A site made largely of loops poses an awkward chemical problem: a binder must cover exposed hydrophobic side chains while accommodating the charges and free backbone groups between them. Here the site belonged to the probable chemoreceptor glutamine deamidase CheD of Methanococcus maripaludis, and the binder was a nanobody.

Target sequence: MVLKVKMGDIGVAKSPESIETLLGSCVAIILYDRGKKIGGVAHVMLPKSRNSSEKNPGKYANTAIPELINRMAKLGARKDKLTTKLAGGAAMFKCNSNTIDVGKKNIEASREEVKKMGLRIASEDLGGDTGRTITLSLKDGSVLVRTGSELKTI

Starting nanobody: QLQLVESGGGLVQAGGSLRLSCTASGSADIIGWFRQGPGKEREFVASIATASGYTYYADSVKGRFTISRDNAKNTLYLQMNSLKSEDTAVYYCAAGEFTRGQFEFRHWGKGTRVTVSS

Predicted starting complex, target first:
């Protein structure tokens, strides 16, 4: 069973499920509890919400992480046991350096907010100029990253 | 079908100020300003994420230009202070949406001309 996470959404699940999302300039924030085999993915679109009552917390790096943690805790995960993986944030525009780079801004914000929450980053696959499909396997917390015909695990 | 209509362009002396407006017929994830000077390619100026208010600025305009939005009027503003001759350009309002994890500016206005004289 594969849970697909659309942009701006959060998905959480347990072993033996998998979670999949397609990324361009958006960043996936991926949390995993190895002991409980519970994980979650937020598909972050933008760096930050200033709204304290954000209705769509998965859209923003600063609001997605607390919501991910809360939903995973309801399944039995422990915050102090979580590891983090990050993927995405591509610069898919063929433009000069003065154009907006949404991918770069999402990368910066995601790293900053993960560190602010005291979460450990285990691996990353960020930047570049091509889109990605990621699949989190809850059996072992591995993340398969597909870019066209190429595959790698982080 | 998002329509963008710019206004507020004109002639201004160097060191002066000007405020551009852009009225949008609908919503977008990010709305902002690009400009194209004589003999140059179109370049990014400033943008704002409409739901969160997060702003982006090109380095060449930071500290001089301020982007803002009036939600009630669905109107985007660009306050341009300390104008220089190199700010002379046609200024375009642009807007876009995220699709499949990717953002692109897909909607463009016809532009408003700003001329900065010495």
């Amino acid at each position: 069973m594969v849970l697909k996470v659309k942009m701006g959404d959060i998905g959480v699940a347990k072993s033996p499920e998998s979670i999949e999302t397609l990324l361009g300039s958006c960043v996936a924030i991926i949390l995993y509890d190895r002991g409980k085999k519970i994980g979650g993915v937020a598909h972050v679109m933008l760096p930050k919400s200033r709204n304290s009552s954000e209705k769509n917390p998965g859209k923003y790096a600063n609001t997605a992480i607390p919501e991910l943690i809360n939903r995973m805790a309801k399944l039995g995960a422990r915050k102090d046991k979580l590891t983090t993986k990050l993927a995405g944030g591509a610069a898919m525009f063929k433009c000069n350096s003065n154009t907006i780079d949404v991918g770069k801004k999402n990368i910066e914000a995601s790293r900053e907010e993960v560190k602010k929450m005291g979460l450990r980053i285990a691996s990353e696959d960020l930047g570049g100029d091509t889109g990605r499909t990621i699949t989190l396997s809850l059996k072992d917390g591995s993340v398969l990253v597909r870019t066209g015909s190429e595959l790698k695990t982080i | 079908q998002l329509q963008l209509v710019e206004s507020g362009g004109g002639l201004v002396q160097a060191g002066g100020s000007l405020r551009l407006s852009c009225t949008a017929s609908g919503s977008a994830d990010i709305i902002g300003w690009f400009r194209q000077g004589p003999g140059k390619e179109r370049e990014f100026v400033a943008s704002i994420a409409t739901a969160s208010g997060y702003t982006y600025y090109a380095d060449s305009v930071k500290g001089r230009f301020t982007i803002s939005r009036d939600n009630a009027k669905n109107t985007l503003y660009l306050q341009m202070n300390s104008l220089k001759s190199e700010d002379t350009a046609v200024y375009y309002c642009a807007a876009g949406e995220f699709t499949r994890g990717q953002f692109e500016f897909r909607h463009w206005g016809k532009g408003t001309r700003v001329t900065v004289s010495s």

All structures and binding outcomes were computed, and none came from an assay. Numbering is sequential along each chain, without an antibody scheme. Each mutant was built on and compared with the parent sequence, meaning the best design so far.

## Mutant 1

The A51E, G53R and F103Y variant beat the starting nanobody on predicted affinity by a wide margin. Where the binder's Ala51 had only grazed target Tyr60, Glu51 made a salt bridge to Lys59 and a backbone hydrogen bond to Asn51, although it lay near the target's like-charged Glu54. Binder Arg53 made little contact. Phe103 had rested on target Val102, and tyrosine added Leu46 and Ile100, pairing backbones with the latter. All three replacements were kept, with no way yet to divide the credit.

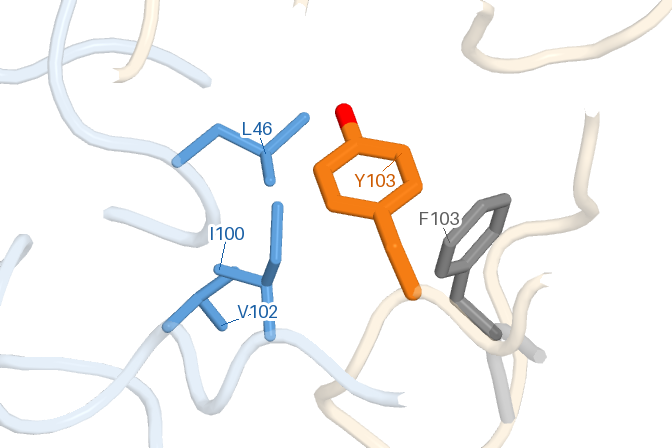
F103Y beside target Leu46, Ile100 and Val102 (blue), with the old side chain (gray) overlaid on the pose of the new one (orange). The close-ups each come from a single predicted structure, whose polar contacts are dashed; the text follows the consensus of the predictions, so the two can differ.

## Mutant 2

F98Y with R106T was predicted to strengthen binding, and both were carried forward. The binder's ring at 98 stayed on target Leu46 and traded Val102 for Met45, while position 106 had no lasting contact before or after. These small shifts did not explain the gain.

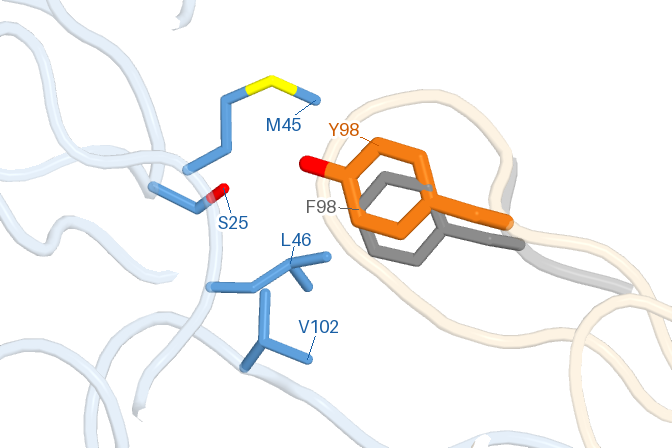
F98Y with target Ser25, Met45, Leu46 and Val102.

## Mutant 3

With Y54D, Y98M and G101N, modelled association was strongly disfavored relative to the parent sequence. Binder Tyr54 had covered target Pro47 and Lys48, binder Tyr98 had covered Met45 and Leu46, and the glycine had skimmed the surface. The mutant could not be placed reliably, so lost aromatic packing and crowding at 101 remained conjectures.

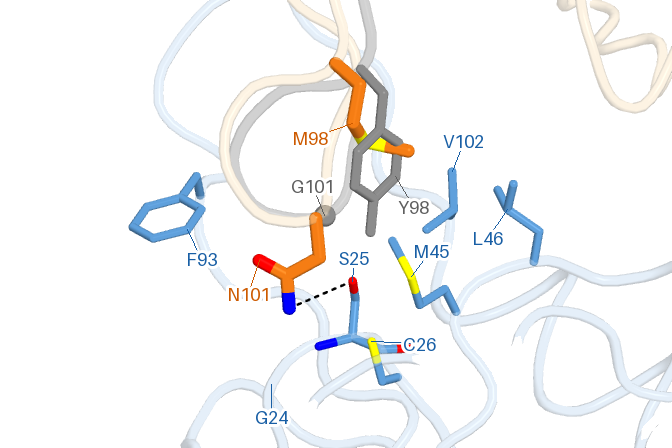
G101N and Y98M with nearby target residues, including Ser25, Met45 and Leu46.

## Mutant 4

T55D, Y56V and R100V came out about equivalent to the parent sequence in predicted binding, and were not kept. Binder Asp55 turned a glancing contact with target Arg50 into a salt bridge. However, valine at 56 held target Lys105 without Ile100, and valine at 100 let go of target Phe93. Gains and losses may have cancelled.

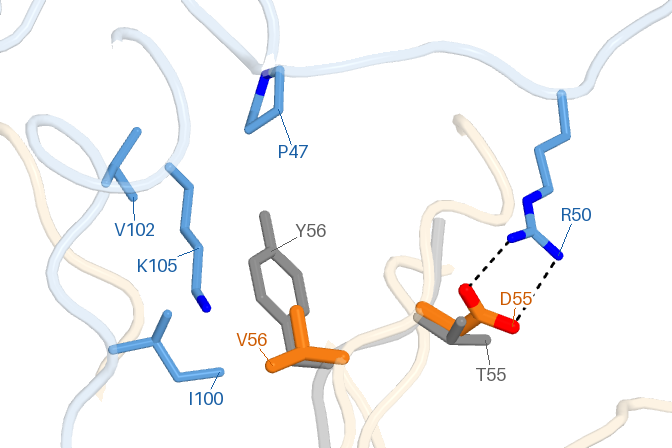
Y56V and T55D with target Pro47, Arg50, Ile100, Val102 and Lys105.

## Mutant 5

The G101L mutant looked like a step backward in computed binding. Leucine reached beyond the glycine's light contacts to target Met7 and Cys26, with a backbone hydrogen bond to Ser25. Meanwhile binder Glu51 lost its salt bridge and binder Arg53 its packing on target Arg50, suggesting that the added bulk shifted the nanobody.

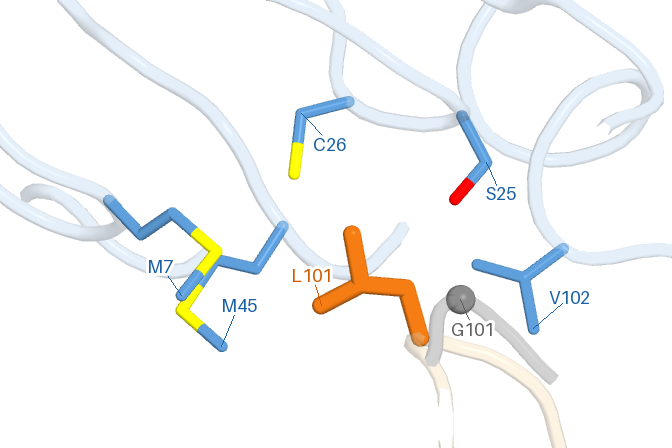
G101L with target Met7, Ser25, Cys26, Met45 and Val102.

## Mutant 6

What R53L and Y103W did was sharply reduce predicted binding. In the parent sequence, binder Arg53 now lay against target Arg50 and hydrogen-bonded to it and Asn51, whereas leucine hardly reached Arg50. Binder Trp103 preserved the tyrosine's contacts and added packing on target Ile100. Suspicion therefore fell on position 53, though the larger ring was not cleared.

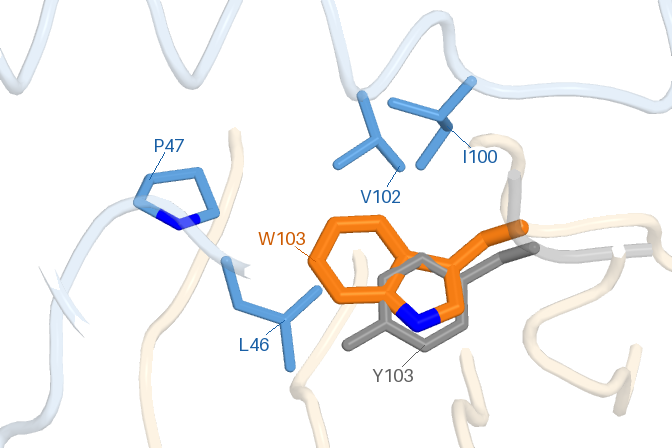
Y103W with target Leu46, Pro47, Ile100 and Val102.

## Mutant 7

Against the parent sequence, the T50V, R53G and Y54E variant lost heavily on predicted affinity. Binder Val50 gained a backbone hydrogen bond to target Arg50, but glycine at 53 gave up the arginine's hydrogen bonds. Binder Glu54 stayed on target Pro47 and exchanged Lys48 packing for a salt bridge with Lys105. The new polar contacts apparently could not cover the losses.

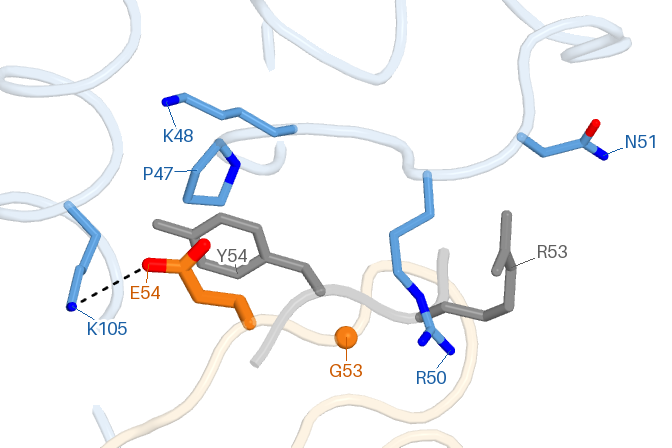
Y54E and R53G with target Pro47, Lys48, Arg50, Asn51 and Lys105.

## Mutant 8

R53G alone was predicted to weaken binding. Glycine retained a backbone hydrogen bond to target Arg50, but the packing and the other hydrogen bonds to Arg50 and Asn51 disappeared. This isolated the binder's arginine, whose long stem and donor-rich tip probably suited that exposed loop.

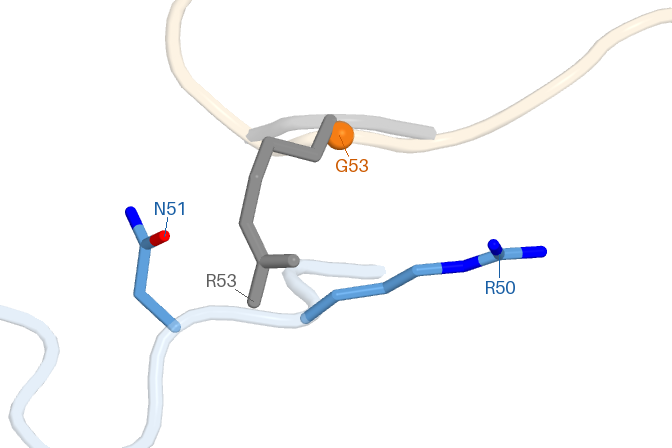
R53G with target Arg50 and Asn51.

## Mutant 9

For the binder carrying T55L, modelled association was favored, and this became the parent sequence. Threonine had only brushed target Arg50, while leucine packed against it, plausibly because even a charged arginine offers a nonpolar stem. Binder Gln102 also gained a hydrogen bond to the backbone of target Phe93.

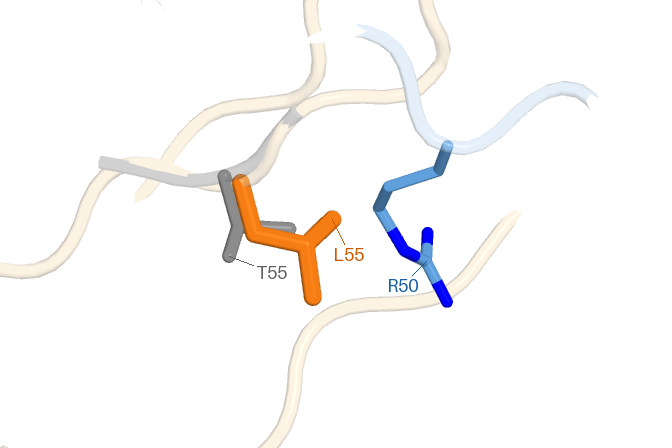
T55L with target Arg50.

## Mutant 10

L55Y was computed to bind slightly more weakly than the new parent sequence. Tyrosine packed against target Arg50 as leucine had and added a hydrogen bond to it, so the contacts did not account for the small decline.

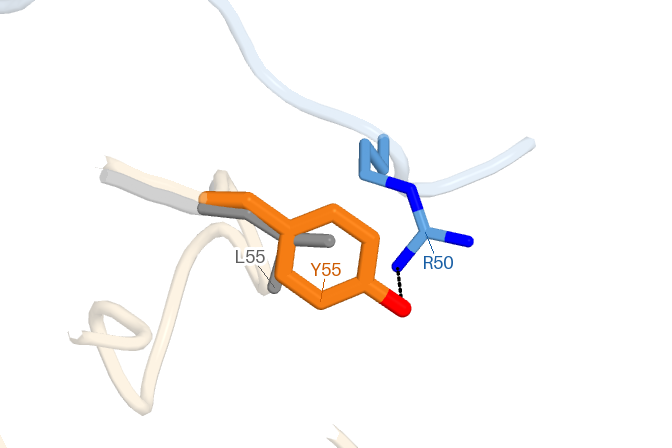
L55Y with target Arg50.

## Mutant 11

The E51A mutant looked like a wash in predicted binding, so glutamate stayed. Alanine kept the backbone hydrogen bond to target Asn51 while shedding both the Lys59 salt bridge and the like-charge approach to Glu54, effects that may have offset each other. Binder Arg53 also loosened on target Arg50 without evident cost.

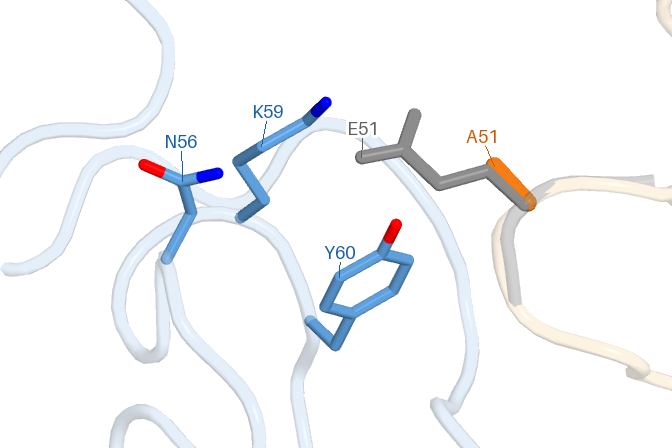
E51A with target Asn56, Lys59 and Tyr60.

## Mutant 12

The effect of R53W with Y103F was to reduce predicted binding. Binder Trp53 lay against target Arg50 and Asn51 but lacked the arginine's side-chain hydrogen bonds. Binder Phe103 still paired backbones with target Ile100 but no longer packed on it. Either replacement could have been responsible.

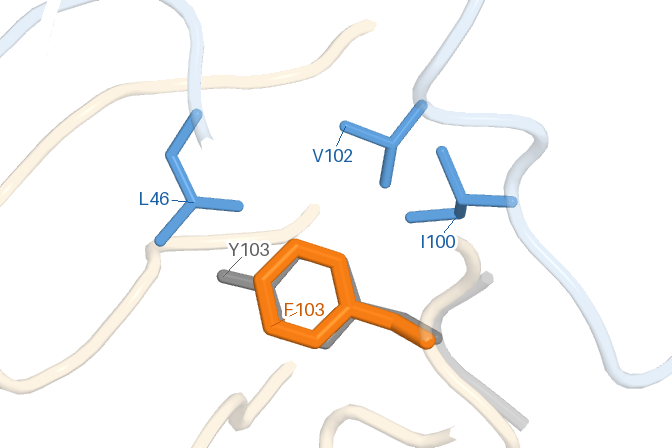
Y103F with target Leu46, Ile100 and Val102.

## Mutant 13

The L55Q and Q102W variant fell far behind the parent sequence on predicted affinity. Glutamine at 55 surrendered the leucine's packing on target Arg50, and binder Arg53 lost a backbone hydrogen bond there. Binder Trp102 remained on target Thr99 but swapped the hydrogen bond to Phe93 for packing, while binder Arg100 left that ring. Both regions may have contributed.

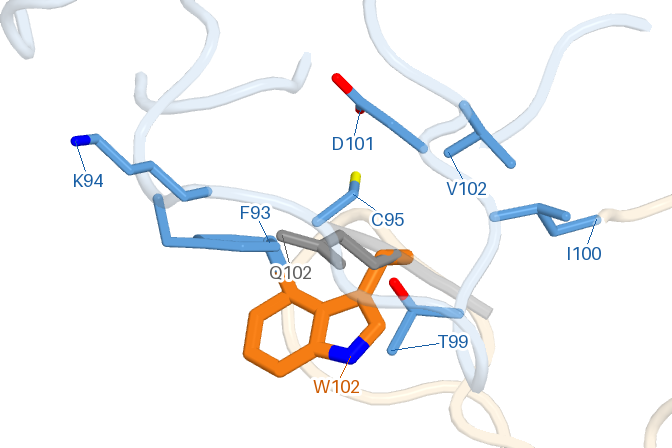
Q102W with nearby target residues, including Phe93 and Thr99.

## Mutant 14

R53D with Q102R was expected from the model to weaken binding. Binder Asp53 removed the like-charge pairing with target Arg50 and kept the packing and backbone bond, but lost the arginine's side-chain hydrogen bonds. Binder Arg102 packed on target Phe93 and Thr99 without the glutamine's hydrogen bond. Hydrogen bonding may have mattered more than charge matching, though neither replacement was tested alone.

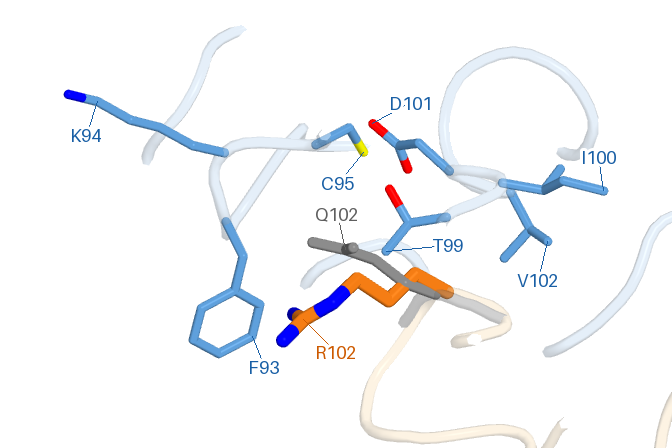
Q102R with nearby target residues, including Phe93 and Thr99.

## What the target wants

The best design overall was mutant 9, carrying A51E, G53R, T55L, F98Y, F103Y and R106T. Its predicted binding was far better than the starting nanobody's, and its interface was modelled with moderate confidence.

Final nanobody: QLQLVESGGGLVQAGGSLRLSCTASGSADIIGWFRQGPGKEREFVASIATESRYLYYADSVKGRFTISRDNAKNTLYLQMNSLKSEDTAVYYCAAGEYTRGQYEFTHWGKGTRVTVSS

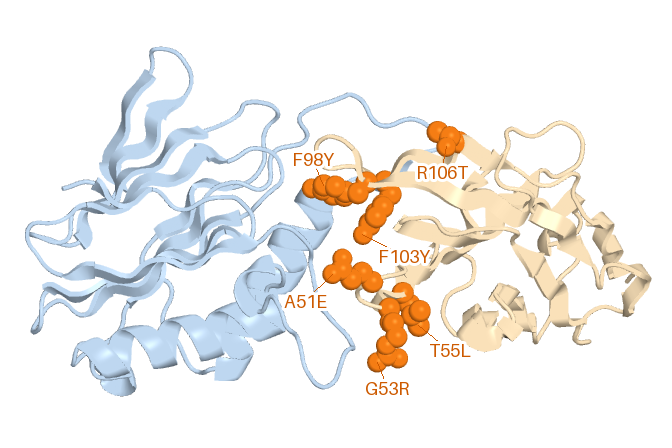
The final complex, with the target pale blue, the binder pale orange and side chains that differ from the start as orange spheres.

The predictions favor a binder that holds two stretches of CheD together. Along the target's Pro47 to Asn51, they favor a long hydrogen-bond donor at binder position 53 and an aliphatic side chain at 55, with arginine and leucine each supported by single replacements. Binder Ser52 adds backbone pairing and Tyr54 covers target Pro47 and Lys48, while the salt bridge from binder position 51 appears dispensable.

Over the target's Met45, Leu46, Ile100 and Val102, the favored design spreads aromatic rings from binder positions 44, 56, 98, 103 and 105, with the last two also pairing backbones with the target. Glycine at binder position 101 and a hydrogen-bonding glutamine at 102 complete this face, although 54, 56, 98, 102 and 103 were only changed in combinations, and 44, 52 and 105 never were.

The predictions argue against removing the binder's Arg53 or adding bulk at 101 and, less certainly, against acids at 54 or larger residues at 102. On this surface, an extra salt bridge or hydrogen bond did not reliably improve predicted binding.